The target is an EthD family reductase from Rhodococcus.

Target sequence: MYRLVAAYNHPEDPEKFLEHYRNVHSKLALKQQGIRNYEWGVCSTPDGSTPPHFLVAVCDWDSKEAMLADMASPEGQQGAADLENFAQAGVSFDFYEITKDI

Starting minibinder sequence: DEELERALELLIKAFEKFSPRLFFLILRQPVDDIFEEIAEKLGMTPEEVAEAYFGEVPEEGEGVSDVYEAFAKDEEGKKEIIRRLKELLERLRR

Computed backbone of the complex, before any changes:
């Protein structure tokens, strides 16, 4: 199982970011045929301080090849291109093979 | 190696569809990982592969993906990167 973690920096307008992410971006991302799991959440801290990132999304594929096949597809391109519409404050991406201990 | 060849083939297809900025924003780490595997297969360093196929080596603190991104800033650079990646794919298939 191959995982992408996307960490979004704090936007100038969090409400506008969430509106677009929830209603547009997440739906575009789910059009990728190889995705096996997709989840996201607005970040918080136990003490109410500002977290390092605003929103984290997690996406899983069966393999690196399955992920690359989605990126090579029209659906992958559409999802990636949409980042320009809401992620102006920046985003980082990490990929790894999942090790499951349970 | 068929898995490595397939990964490079799919990476080229993704590069054809994405703007260079979006491609390296999302796929920088996979690019670097794939090129490390290619270098091992060829008995080379990633820097040696970059020099052989692009005529340039990464600066200190940069990876092969940074060389490719700088080279692909315009339409001519992007076309040239695609051509060289396809040539590398053919090299792996031999």
């Amino acid at each position: 199982m191959y995982r992408l973690v996307a960490a979004y920096n704090h936007p100038e307008d969090p409400e506008k970011f969430l509106e677009h992410y929830r209603n547009v971006h997440s739906k575009l991302a789910l059009k990728q045929q190889g995705i096996r799991n997709y989840e996201w959440g607005v970040c918080s801290t136990p003490d109410g301080s500002t977290p390092p990132h605003f929103l984290v999304a997690v996406c899983d594929w069966d393999s690196k090849e399955a992920m690359l096949a989605d990126m090579a597809s029209p659906e992958g391109q559409q999802g990636a291109a949409d980042l320009e519409n809401f992620a102006q404050a920046g985003v980082s991406f990490d990929f790894y093979e999942i090790t499951k201990d349970i | 190696d068929e898995e490595l060849e397939r990964a490079l083939e799919l990476l080229i297809k993704a590069f054809e569809k994405f703007s260079p900025r979006l491609f390296f924003l999302i796929l920088r780490q996979p690019v670097d990982d794939i090129f490390e595997e290619i270098a091992e297969k060829l008995g080379m360093t990633p820097e040696e592969v970059a020099e052989a196929y692009f005529g340039e080596v990464p600066e200190e603190g940069e990876g092969v993906s940074d060389v490719y991104e700088a080279f692909a800033k315009d339409e001519e650079g992007k076309k040239e990167i695609i051509r060289r990646l396809k040539e590398l794919l053919e090299r792996l298939r031999r």

All structures and binding effects described here are computed predictions, not measurements.

The first step makes the binder changes L11Y and R21N, and the variant ranks far lower than the start. Position 11, in the first helix, only grazes target L68 as leucine and has no stable contact as tyrosine. R21, in the second helix, forms a salt bridge with target E84 that neutral asparagine cannot keep. That loss is a plausible cause, though the changes are not tested separately. The start remains the parent sequence.

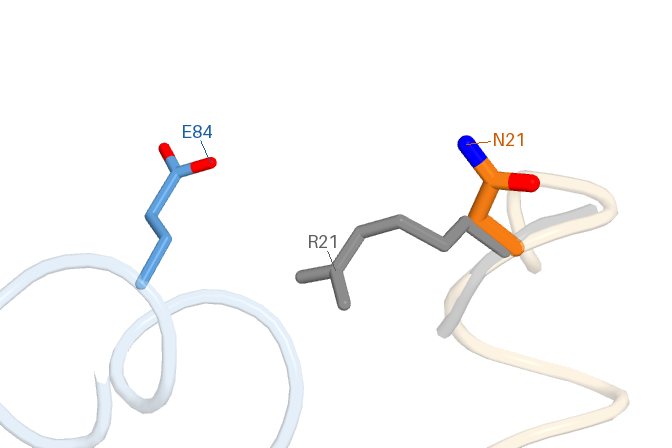
Binder R21N beside target E84, with the old side chain in gray, the new one in orange and the target in blue. Only one of the repeated predictions is pictured each time, with dashes for its possible hydrogen bonds; the description keeps to bonds found in a majority of the models.

Next come K13I and F18Y, which together are predicted to be helpful. Isoleucine 13 rests against target A72, which the lysine hardly reaches. In the binder's loop, Y18 keeps the ring's contacts with target M71, Q77 and A80 and adds hydrogen bonds to the backbone of M71 and G76. Its hydroxyl probably anchors the ring, although either change could supply the gain. Both enter the parent sequence.

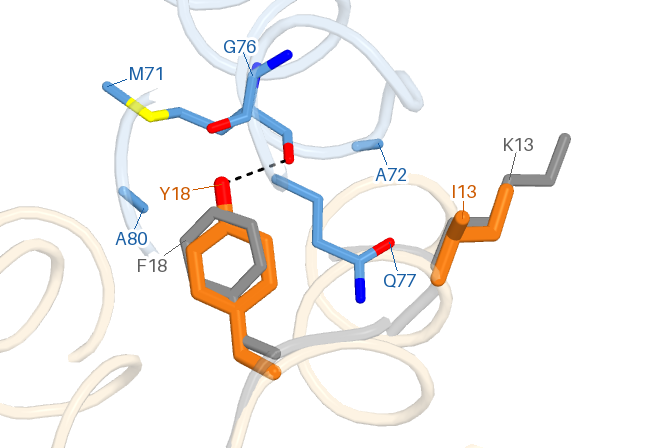
Binder F18Y and K13I with target M71, A72, G76, Q77 and A80.

With R6N and L22Y, the design ranks far lower than its parent. Binder N6 still touches target E65 and hydrogen bonds to it. Y22 gives up leucine's nonpolar contacts with target A80 and A81 for a hydrogen bond to target E84, and binder R21 loses its salt bridge there. The tyrosine may be displacing a more useful partner for that glutamate.

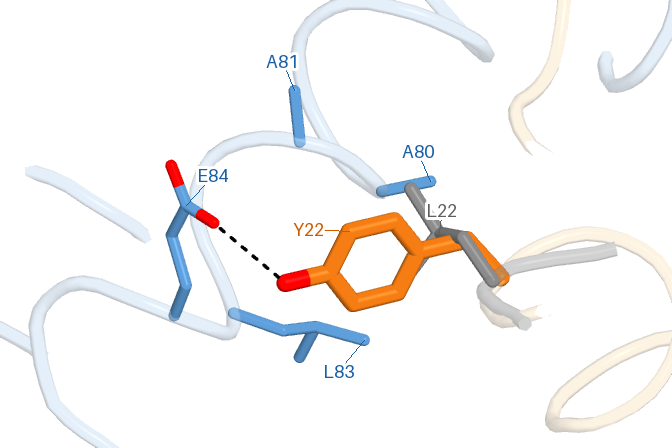
Binder L22Y with target A80, A81, L83 and E84.

Pairing R6N with P30Y is predicted to be very harmful. In the parent, binder R6 lies against target E65, and P30 against target M67 and F95. The variant cannot be placed reliably on the target, so its contacts are unknown. A large ring may not fit where the compact proline sits, but R6N could also contribute.

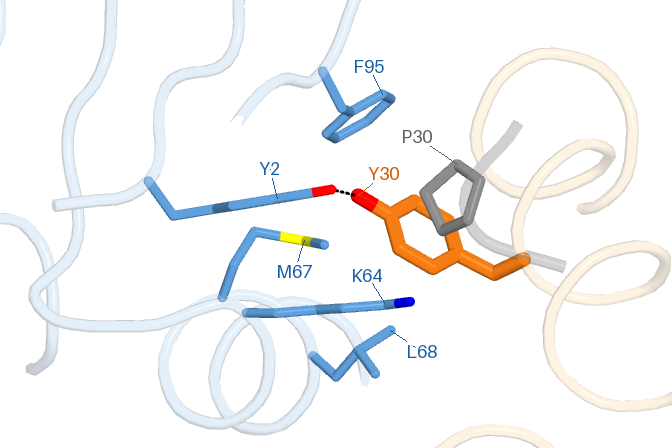
Binder P30Y with target Y2, K64, M67, L68 and F95.

The step combining L11W and Y18N ranks far lower. No dependable binding arrangement emerges. Asparagine lacks the ring and reach with which binder Y18 covers target M71, Q77 and A80 and bonds to the backbone, which could explain the drop. So could a bulky tryptophan at position 11, where leucine only skims the target.

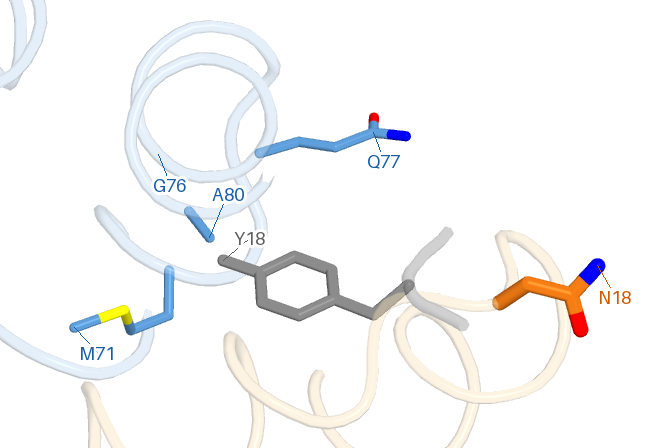
Binder Y18N, laid onto the parent's pose, with target M71, G76, Q77 and A80.

I26F and Q29F, both in the second helix, are predicted to be strongly harmful. F26 keeps isoleucine's target partners, M71, A80, L83 and F93, and adds F95. F29 still touches target F95 but loses glutamine's hydrogen bond to its backbone. Binder Y18 also loses its backbone bonds and R21 its salt bridge, while S19 gains a hydrogen bond to target E84. The extra bulk seems to cost more in polar pairing than it returns.

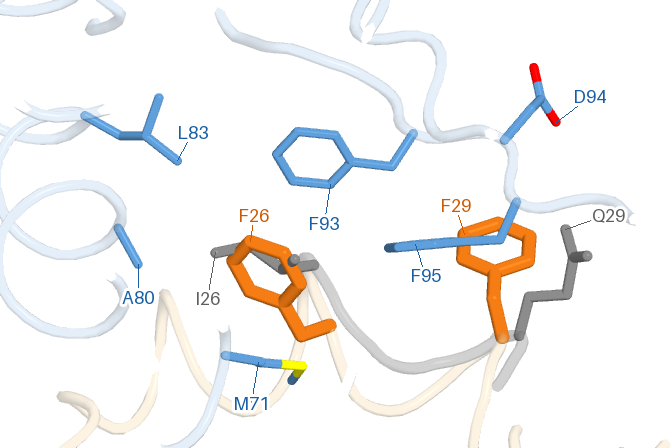
Binder I26F and Q29F with target M71, A80, L83, F93, D94 and F95.

After L10V and I34M, the design ranks far lower. Binder L10 spans L68, A69 and A72 on a target helix, whereas the shorter valine reaches only L68. Position 34 stays at the fringe with either residue. Lost nonpolar coverage is a likely cost, and valine is also less favorable in a helix.

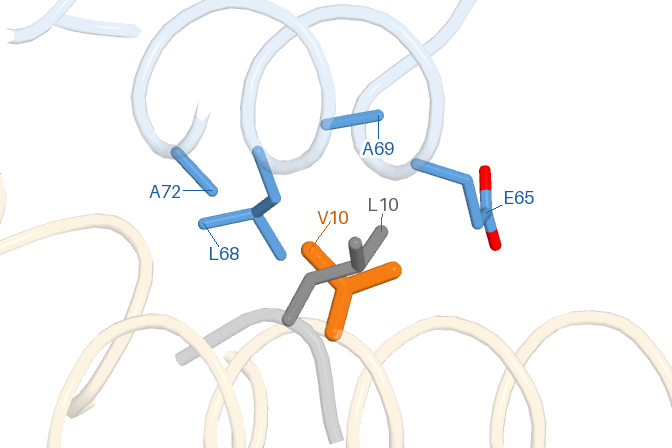
Binder L10V with target E65, L68, A69 and A72.

A14G with E36R is predicted to be harmful. Glycine removes the methyl group that binder A14 sets against target A72, leaving only a faint contact, and its flexibility may loosen the first helix. Position 36 has no lasting contact before or after, so any effect of its charge reversal is probably indirect.

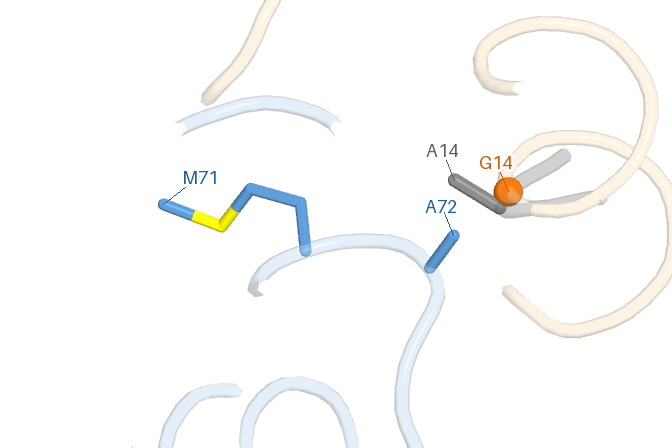
Binder A14G with target M71 and A72.

The following step, Y18L with L22I, ranks about level with the parent sequence and is not kept. L18 touches only target Q77 and lacks tyrosine's hydrogen bonds, while I22 keeps target A80 and trades A81 for E84. Binder A14 now reaches target M71, and binder I26 reaches target F95. These gains may compensate, so tyrosine is not indispensable in every setting.

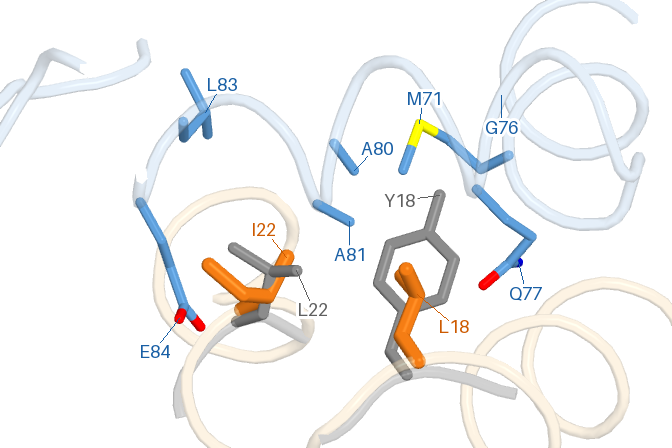
Binder Y18L and L22I with target M71, G76, Q77, A80, A81, L83 and E84.

A14I and D66S are predicted to be helpful, and both join the parent sequence. Where alanine touches only target A72, I14 covers L68, M71 and A72. Binder Y18 adds a hydrogen bond to the backbone of target Q77, and binder L25 and L27 pick up target V91 and F95, respectively. Better filling of a nonpolar patch is the likely reason, although position 66, which makes no stable target contact from the fourth helix, may act indirectly.

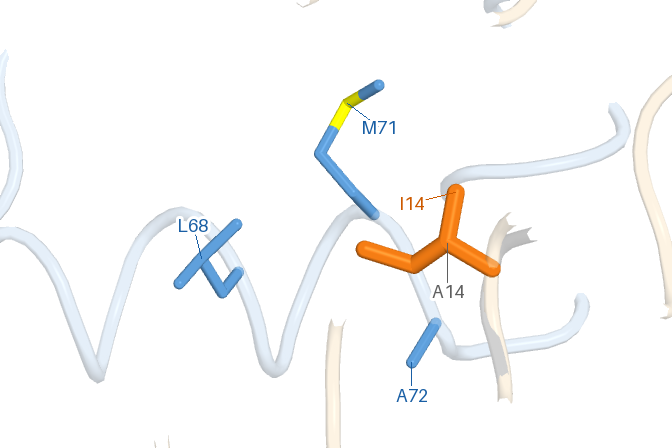
Binder A14I with target L68, M71 and A72.

The variant carrying L27W and D33E ranks far lower. W27 retains leucine's contacts with target M67, M71 and F95 and adds L68, but binder I14 loses target L68, and binder Y18 no longer rests on target M71 or bonds to Q77. E33 loses aspartate's slight contact with target K64. The tryptophan appears to gain ground at its neighbors' expense.

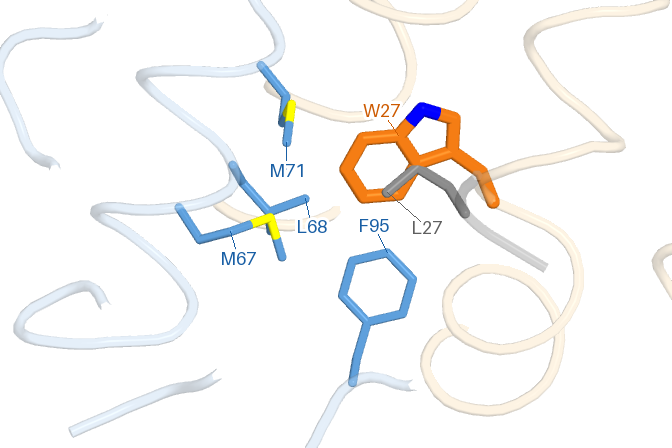
Binder L27W with target M67, L68, M71 and F95.

Combining L22I with L27Y is predicted to be very harmful. I22 adds target E84 to its contact with A80, while Y27 loses target M67, and binder Y18 and I26 both stop nestling against target M71. Since L22I was tolerated in another pairing, suspicion falls on position 27, where both large aromatics seem to disturb the fit around M71.

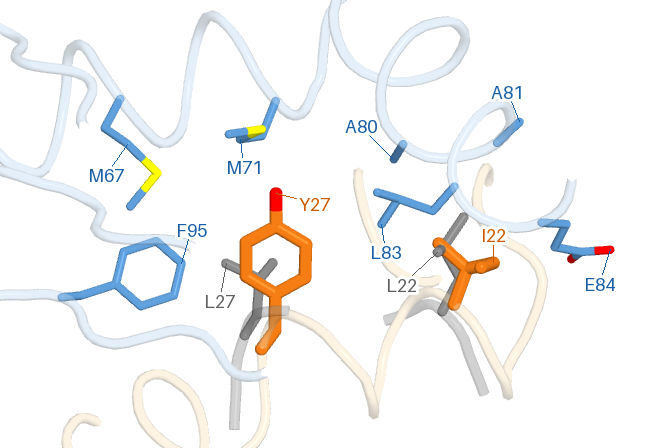
Binder L27Y and L22I with target M67, M71, A80, A81, L83, E84 and F95.

I14S and I34P rank far lower together. The model finds no trustworthy placement for this binder. Small, polar serine is unlikely to replace I14 against target L68, M71 and A72. At position 34, where isoleucine touches target K64, proline removes a backbone hydrogen bond donor and may bend the second helix. Either could be enough.

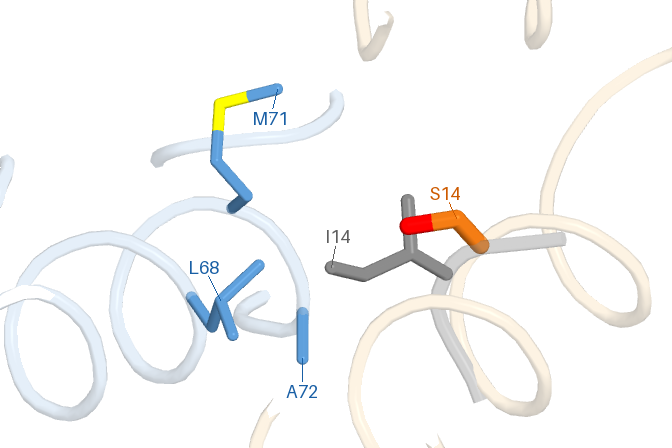
Binder I14S, laid onto the parent's pose, with target L68, M71 and A72.

A step with A7N and I13E is predicted to be harmless, with no clear gain, so the parent sequence stays. N7 reaches target E65 and L68, where alanine only brushes L68. E13 still lies against target A72, suggesting that the carbon stem of a polar side chain can supply this contact.

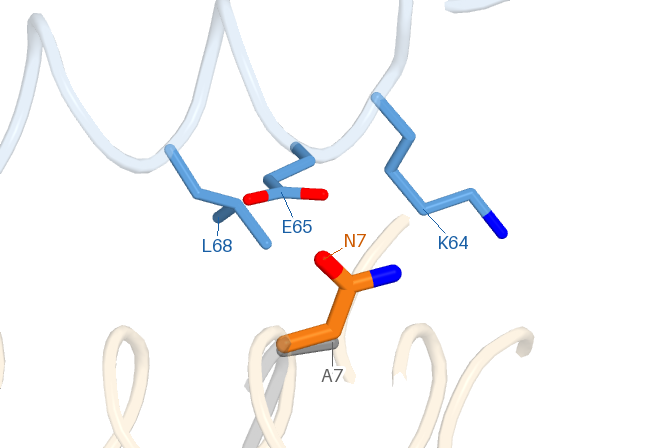
Binder A7N with target K64, E65 and L68.

K17G plus I34V ranks lower. Binder K17 has a backbone hydrogen bond to target Q77, which glycine scarcely contacts, and V34 loses isoleucine's contact with target K64. Binder I26 and L27 also lose target M71, despite some gains nearby. A flexible glycine just before the loop may let the interface shift, though the valine could share the blame.

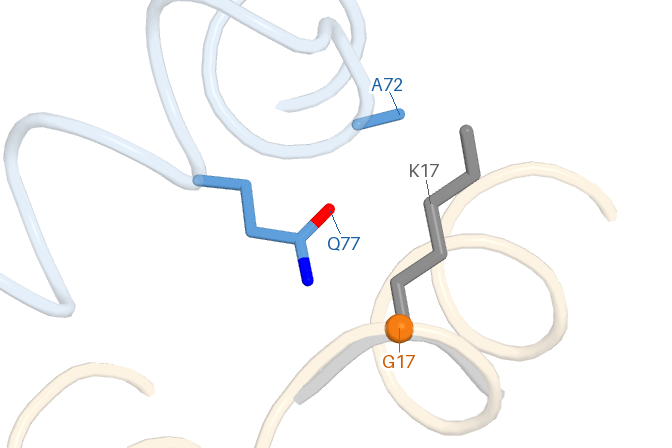
Binder K17G with target A72 and Q77.

A7N paired with Y68M is predicted to be helpful, and both changes pass into the parent sequence. N7 turns a marginal contact with target L68 into a steady one, and binder P30 regains target M67. Binder position 68, in the fourth helix, has no stable target contact either way. Both new contacts also appeared with A7N and I13E, without benefit, so contacts alone do not explain this result.

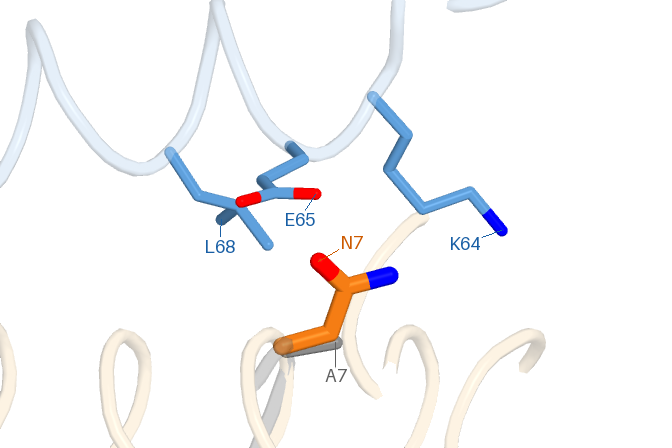
Binder A7N near target K64, E65 and L68.

F15L and K17A are predicted to be harmless but bring no advantage, and are not kept. Position 15 makes no lasting target contact. A17 still touches target Q77, although K17's hydrogen bonds to target A72 and Q77 disappear, as does the bond from binder Y18 to Q77. These bonds seem dispensable, and alanine may fare better than glycine because it supports the helix.

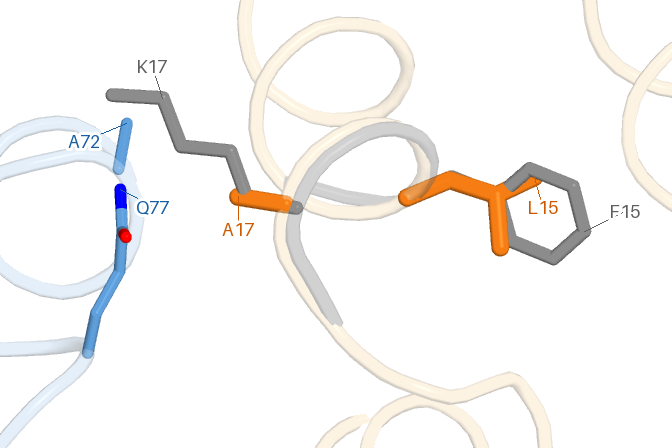
Binder K17A and F15L with target A72 and Q77.

With R6L and I26E, the design ranks far lower. Its position on the target is too uncertain to read contacts from. Leucine cannot form the salt bridge between binder R6 and target E65. Glutamate puts a charge where I26 sits among target M71, A80, L83, F93 and F95, and burying it there without a partner would probably be costly.

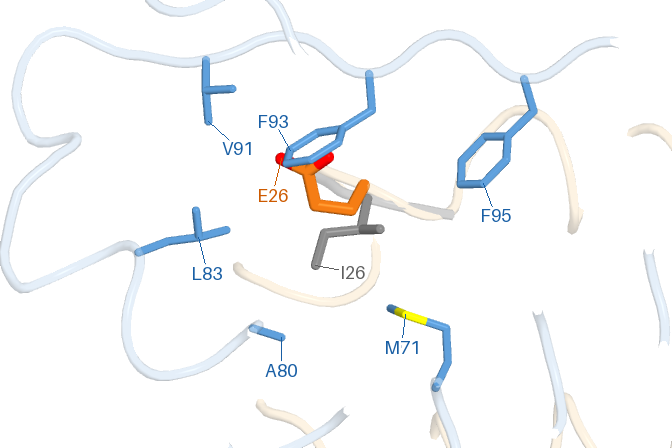
Binder I26E, laid onto the parent's pose, with target M71, A80, L83, V91, F93 and F95.

The best design carries A7N, K13I, A14I, F18Y, D66S and Y68M. It ranks far higher than the start, and its interface is predicted with confidence.

Final sequence: DEELERNLELLIIIFEKYSPRLFFLILRQPVDDIFEEIAEKLGMTPEEVAEAYFGEVPEEGEGVSSVMEAFAKDEEGKKEIIRRLKELLERLRR

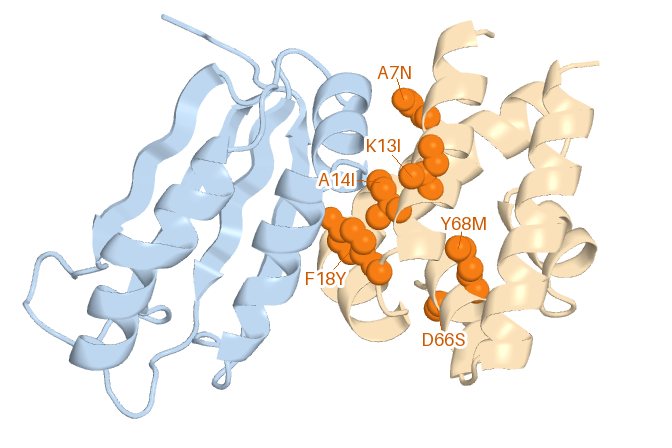
The final complex, with the target in pale blue, the binder in pale orange and side chains that differ from the start as orange spheres.

The predictions favor a binder that covers this target's nonpolar surface with medium-sized aliphatic side chains. On the first helix, L10 and I14 cover target L68, A69, M71 and A72. On the second, L22, I26, L27 and P30 meet target M67, M71, A80, L83, F93 and F95. In the loop between them, tyrosine at 18 combines ring contacts with hydrogen bonds to the target backbone, though leucine is tolerated alongside L22I.

Around that core, the favored design keeps polar partners: binder Q29 for the backbone of target F95, binder R6 for target E65, and binder E37 for target K64. Binder positions 13 and 17 appear more permissive. Because every change came in a pair, lessons about single positions remain inferences. With that caution, the predictions argue against large aromatics at binder positions 22, 26, 27, 29 and 30, a shorter side chain at 10, small polar residues at 14 or 18, a charge at 26, removal of the arginines at 6 and 21, and new glycines or prolines in the contacting helices.